The target is a phage tail assembly protein from Comamonas, possibly a single domain of it.

Target sequence: MQTAEQITAGAAPDPSQVNPVELNTVTLQQPIKRGDTTITKVQLRVPLGGALRGIVLPELMHMQADAIMLVLPRITTPTLVKQEVENMHPADLVACGAMITRFLVPDSVMESLQQ

Starting nanobody, numbered sequentially along the chain: QVKLEESGGGLVQAGGSLRLSCAASERASRIFAMAWFRQAPGAEREFVAVIHFFFGSIYYADSVKGRFTISRDNAKVTVYLQMNNLKREDTAVYFCAVQVNVGFLKKPEYFDYWGQGTQVTVSS

Here is the predicted structure of the unmutated complex.
Amino acid sequence: MQTAEQITAGAAPDPSQVNPVELNTVTLQQPIKRGDTTITKVQLRVPLGGALRGIVLPELMHMQADAIMLVLPRITTPTLVKQEVENMHPADLVACGAMITRFLVPDSVMESLQQ
Amino acid sequence: QVKLEESGGGLVQAGGSLRLSCAASERASRIFAMAWFRQAPGAEREFVAVIHFFFGSIYYADSVKGRFTISRDNAKVTVYLQMNNLKREDTAVYFCAVQVNVGFLKKPEYFDYWGQGTQVTVSS
């Protein structure tokens, strides 16, 4: 009997073996319209100290909405403006916050915060 | 690089059960979702089930609701697919997939790393 052992023909390629995985991206559930263009995905950069100026770090680490909205214009590609961030779908705002917390805390601390 | 190791496939009679598992080489805090997809011969890969690691939400394809249950081991980065009341149309290669960038949960193109697949064959 060969059926359980004959699985690799027709298997989908592993994307990570051919092309590098793009990192730190959030695909938006609600795309952001900017005139004739539409932003469907944003890439987040690690916020260096200048990008954190004026931000209360414990609030950002605990995903406070105001803190997330303040930092996003400073670290997004394409750069989001304040009005766009303030009108972001709540699920998208939370997704961005989750990505930011991966930048700010060690994995062990991060796991404690999520549990 | 995230490596995925699937197990639990095999041959089973219609009405029977199988439990698939998938272990990931990445920490849970780095994963947004893990999912099962399946592909029958000559068909496109289709969504089966997903568990979101950050939000905790779980979604199933309509064709498997009530029969399949996805779960995770909180101590390990491992997900399971309990498949009950199996039917001939469930015959497929089942793939585990991991999302490390945030994207849609039911579409294969938004999953970043994939296992090699495990065959599930349901005999009449």

All structures and changes in binding described here are predictions, not measurements.

## Design 1: N101Y and G103N

With N101Y and G103N in CDR3, predicted binding is greatly reduced. The nanobody's Asn101 normally hydrogen-bonds to the backbone of target Glu22, Asn24 and Thr25, while its Gly103 grazes target Thr27. The new design has no reliable pose. Tyrosine probably cannot replace the compact amide, but either substitution could be responsible.

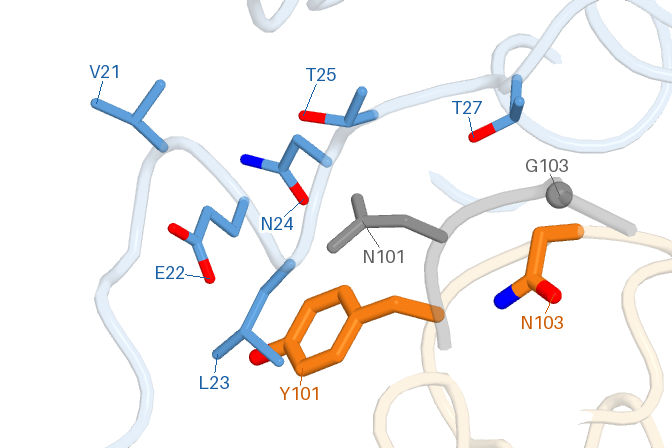
N101Y and G103N near target Glu22, Asn24, Thr25 and Thr27, with old side chains in gray, new ones in orange and target residues in blue. These views use one predicted model apiece and draw its polar contacts as dashes; a bond that most other predictions lack is treated as absent in the text.

## Design 2: V102G and E109N

Pairing V102G with E109N in CDR3 ranks far higher, and this becomes the parent sequence. Gly102 gives up valine's packing against target Val26 and Ala95 but keeps the backbone hydrogen bonds to target Thr25 and Thr27, and the pose shifts. Position 109 has no lasting contact before or after. Glycine may let the loop settle better against the target's strand, though neither substitution is tested alone.

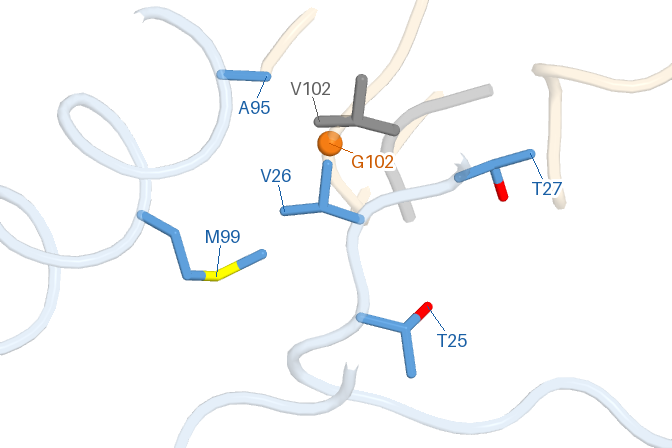
V102G beside target Thr25, Val26, Thr27 and Ala95.

## Design 3: V100G

The predicted effect of V100G in CDR3 is strongly negative. Val100 hydrogen-bonds through its backbone to target Arg102. Glycine has the same backbone atoms, yet no dependable pose emerges, suggesting that the branched side chain helps hold the loop in shape.

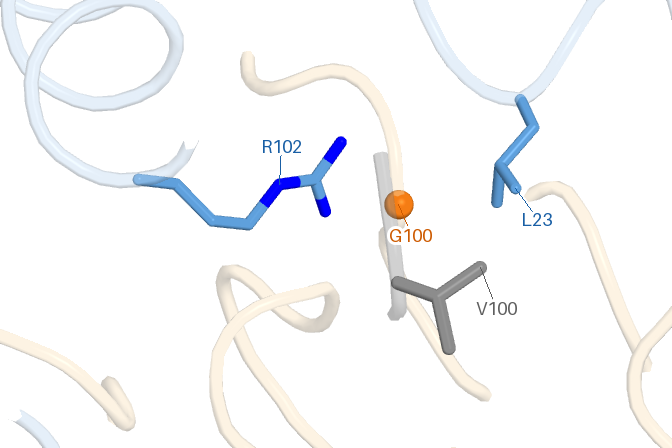
V100G with target Leu23 and Arg102.

## Design 4: Y113K

Y113K, late in CDR3, ranks far lower. Tyrosine packs against target Val21, which lysine hardly reaches, and the nanobody's Asn101 also loses a hydrogen bond to target Thr25. A flexible, charged side chain seems a poor replacement for a ring on this hydrophobic spot.

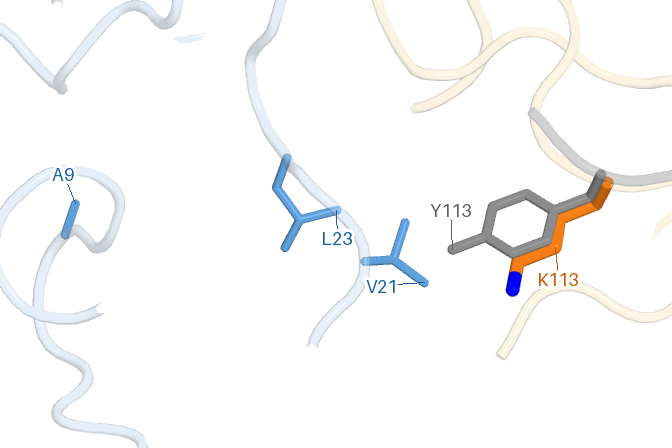
Y113K near target Val21 and Leu23.

## Design 5: F55L and Y113G

Combining F55L in CDR2 with Y113G in CDR3 sharply reduces predicted binding. In the parent sequence, Phe55 rests on target Met63, Val94 and Ala98, and Tyr113 on target Val21. Removing both rings leaves no credible pose, perhaps because two separate hydrophobic contacts shrink at once.

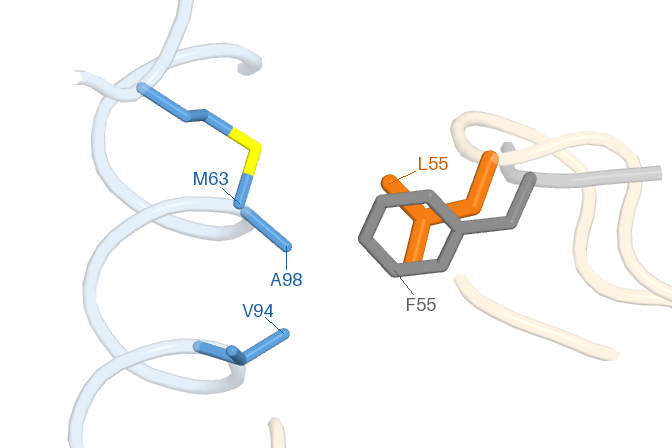
F55L facing target Met63, Val94 and Ala98.

## Design 6: F54L and F55Y

The CDR2 pair F54L and F55Y ranks much lower. Phe54 lies against target Met63, Ala98, Thr101 and Met110, next to the patch covered by Phe55. Leucine offers less surface, and tyrosine brings a hydroxyl to a largely nonpolar site. Either could explain why the model cannot place this design with confidence.

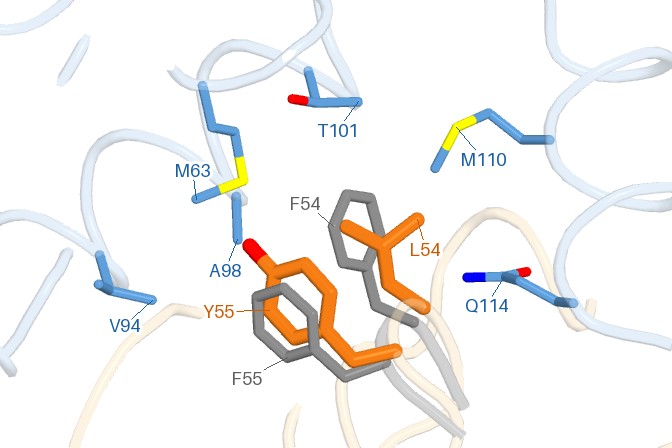
F54L and F55Y among target Met63, Val94, Ala98, Thr101 and Met110.

## Design 7: G103Y

G103Y alone has a large negative effect on predicted binding. In CDR3, Gly103 only brushes target Thr27 and Ala95, but tyrosine here leaves the pose uncertain. There may be no room for a side chain, or the loop may need a backbone conformation that favors glycine.

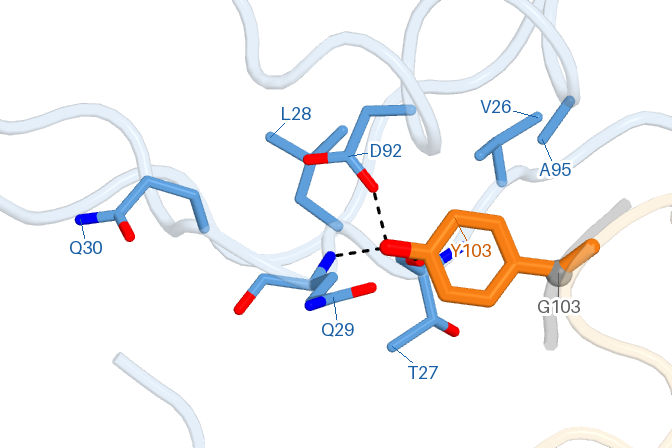
G103Y near target Thr27, Gln29 and Ala95.

## Design 8: F55V and Y113F

With F55V in CDR2 and Y113F in CDR3, the design ranks far below the parent sequence, and no trustworthy pose is found. Phenylalanine retains a ring that could cover target Val21, whereas valine is much smaller than the ring that spanned target Met63, Val94 and Ala98. F55V is thus the likelier cause, although it is not isolated.

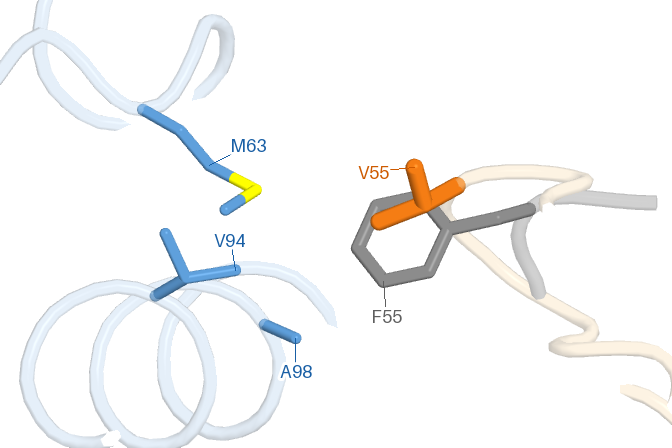
F55V with target Met63, Val94 and Ala98.

## Design 9: R27M

Predicted binding falls steeply with R27M in CDR1. Arginine forms a salt bridge with target Asp107, while neutral methionine merely grazes target Gln114. The pose shifts: the nanobody's Arg30 gains packing on target Met110, but its Ala28 and Ser29 lose contacts with the same helix. The positive charge appears to anchor this loop.

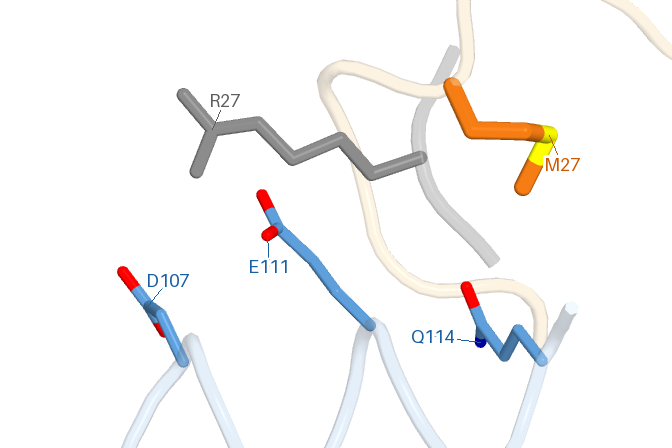
R27M near target Asp107, Glu111 and Gln114.

## Design 10: S29A

S29A in CDR1 ranks higher and is carried forward. Like serine, alanine packs against target Asp107 and Glu111, but it also reaches Met110, and its backbone hydrogen bond goes to Glu111 instead of Gln114. The nanobody's Arg27 gains a salt bridge with target Glu111, and its Phe104 meets target Gln29. Dropping the hydroxyl may seat the loop more snugly on the helix.

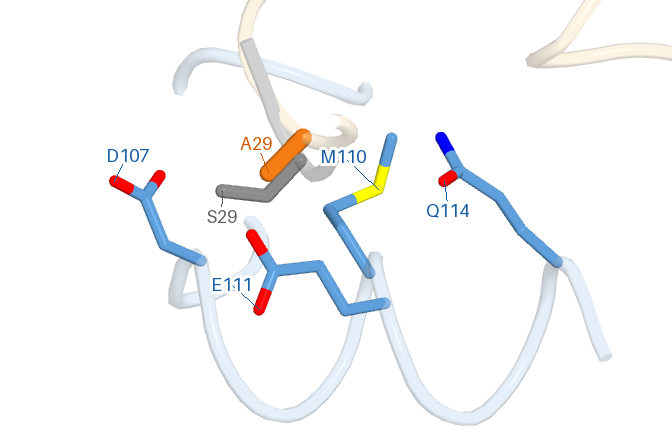
S29A against target Asp107, Met110, Glu111 and Gln114.

## Design 11: I58T

The predicted effect of I58T in CDR2 is strongly negative. Neither isoleucine nor threonine makes steady contact with the target, so the contacts do not explain the drop.

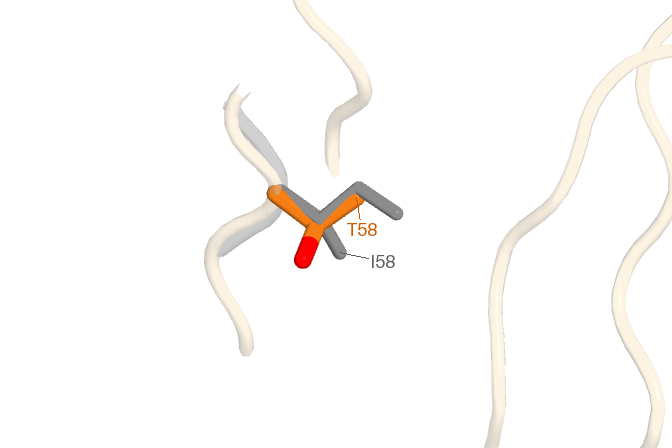
I58T, with no target residue close enough to be drawn.

## Design 12: V100A and Y110L

Together, V100A and Y110L in CDR3 rank far lower. Ala100 keeps the backbone hydrogen bond to target Arg102, and Leu110 still packs on target Thr27. Elsewhere the nanobody's Ala28 and Phe104 gain packing, but its Arg30 loses a backbone hydrogen bond to target Arg102, and its Phe32 leaves target Ala98 and Met99. The smaller side chains may alter how the loops sit, though their effects cannot be separated.

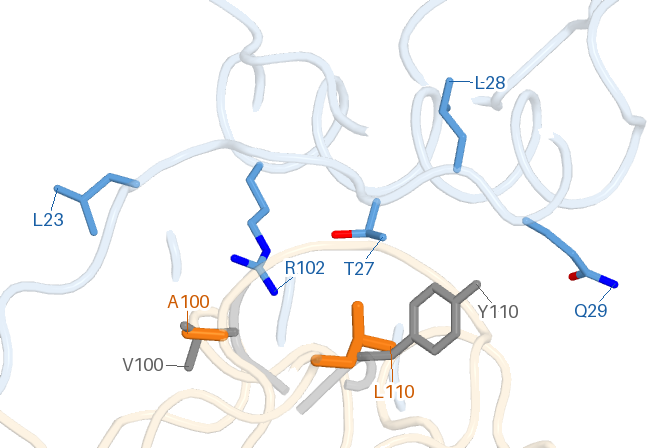
V100A and Y110L near target Leu23, Thr27 and Arg102.

## Design 13: L105G

L105G in CDR3 improves predicted binding and joins the parent sequence. Neither residue has a stable contact with the target, so the benefit is probably indirect, perhaps through a more adaptable loop. The nanobody's Phe104 gains packing on target Ala91 and its Ala28 on target Glu111, while its Phe32 trades target Ala98, Met99 and Arg102 for Ala95.

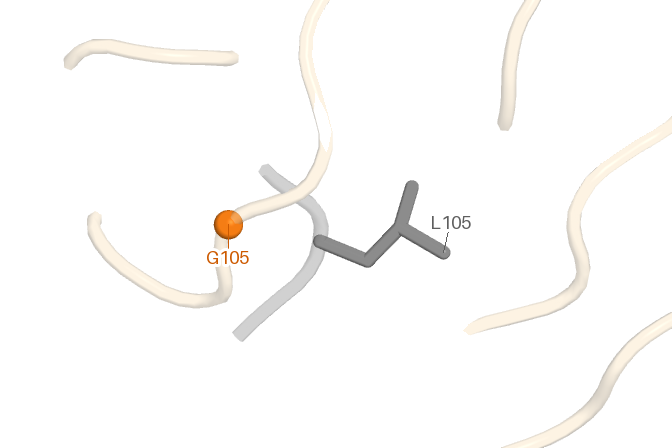
L105G, with no target residue near enough to be shown.

## Design 14: A29S

A29S, which returns serine to CDR1, ranks lower. Serine keeps the packing on target Asp107, Met110 and Glu111 and hydrogen-bonds to Asp107, but the backbone bond to Glu111 disappears. The nanobody also loses Ala28's backbone bond to target Gln114 and Trp114's contact with target Pro13. The hydroxyl's new bond apparently does not make up for these losses.

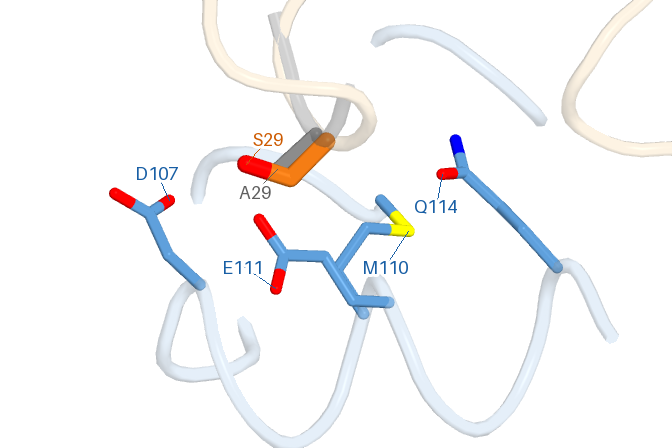
A29S beside target Asp107, Met110, Glu111 and Gln114.

## Design 15: D112E

With D112E in CDR3, predicted binding is essentially unchanged, and the parent sequence keeps aspartate. Both acidic side chains pack against target Val21. The extra methylene seems to be tolerated, even though the nanobody's Trp114 loses contact with target Pro13.

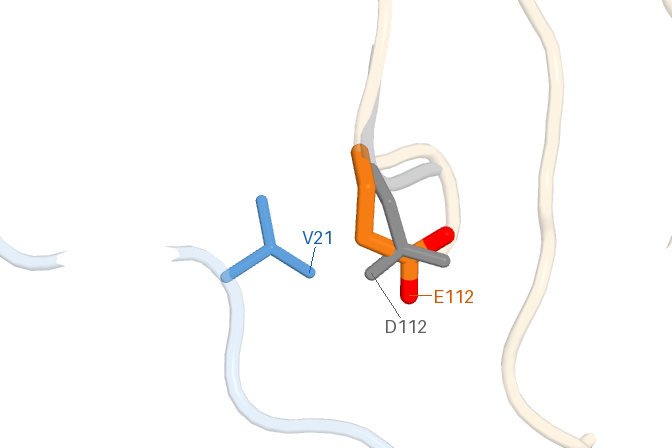
D112E next to target Val21.

## Design 16: I31L and V100R

I31L in CDR1 and V100R in CDR3 together reduce predicted binding. Either residue at position 31 only skims target Arg102 and Gln114. Arg100 preserves the backbone hydrogen bond to target Arg102, and the nanobody's Arg72 gains one to the backbone of target Gln114. Arginine may lack valine's support for the loop or repel the target's arginine, but I31L could also contribute.

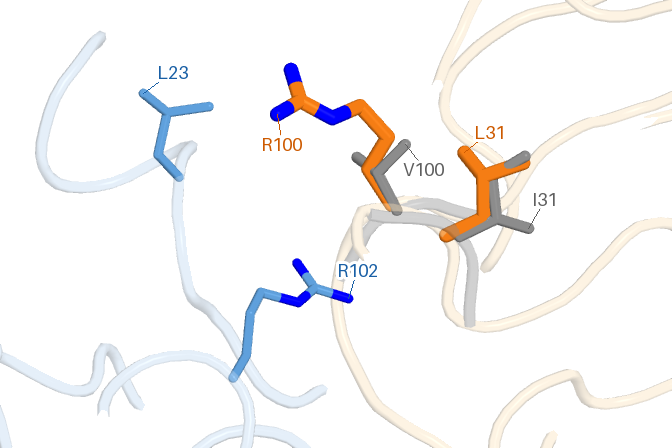
I31L and V100R, with target Leu23 and Arg102.

## Design 17: G103R

G103R in CDR3 ranks far lower. Glycine sits in light contact with target Val26, Thr27 and Ala95, and with arginine no convincing pose remains. Together with the tyrosine and asparagine designs, this suggests a position with little tolerance for a side chain.

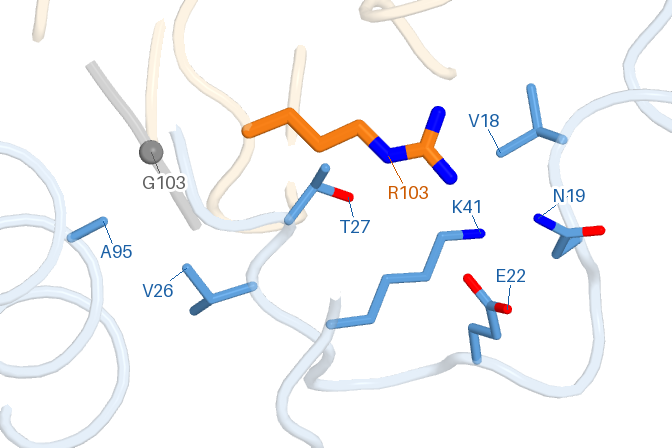
G103R near target Val26, Thr27 and Ala95.

## The resulting nanobody

The best design is design 13, which carries S29A, V102G, L105G and E109N. It ranks far above the starting nanobody, and its interface is predicted with confidence.

Final sequence: QVKLEESGGGLVQAGGSLRLSCAASERAARIFAMAWFRQAPGAEREFVAVIHFFFGSIYYADSVKGRFTISRDNAKVTVYLQMNNLKREDTAVYFCAVQVNGGFGKKPNYFDYWGQGTQVTVSS

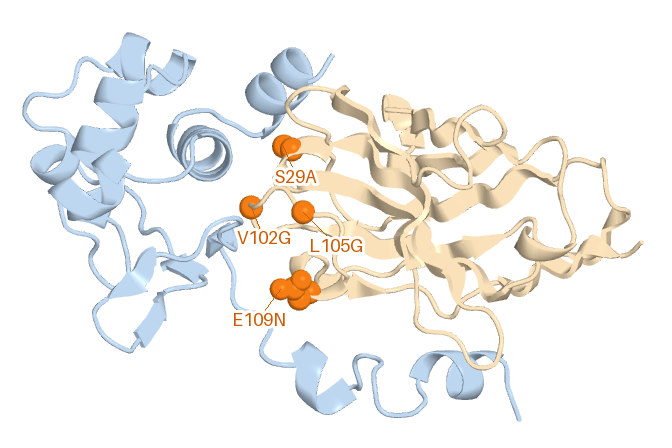
The final complex, with the target in pale blue, the nanobody in pale orange and the side chains that differ from the start as orange spheres.

## What this target wants

Along the target's Glu22 to Thr27 stretch, the predictions favor hydrogen bonds from CDR3, made by the Asn101 side chain and the Gly102 backbone. They also favor valine at nanobody position 100 and glycine at 103 and 105.

At the target's acidic Asp107 and Glu111, the models prefer a positive Arg27 and alanine over serine at position 29, with the nanobody's Arg30 adding another salt bridge.

Aromatic rings cover the hydrophobic surfaces: the nanobody's Phe54 and Phe55 around target Met63, its Phe104 on target Ala91, Val94 and Ala95, and its Tyr113 on target Val21. The evidence for the CDR2 pair comes only from double substitutions, and Phe104 is never varied.

The predictions argue against bulk at nanobody position 103, shrinking Val100, removing Arg27's charge or putting lysine at 113. They also favor keeping Ile58, even though it has no steady contact with the target.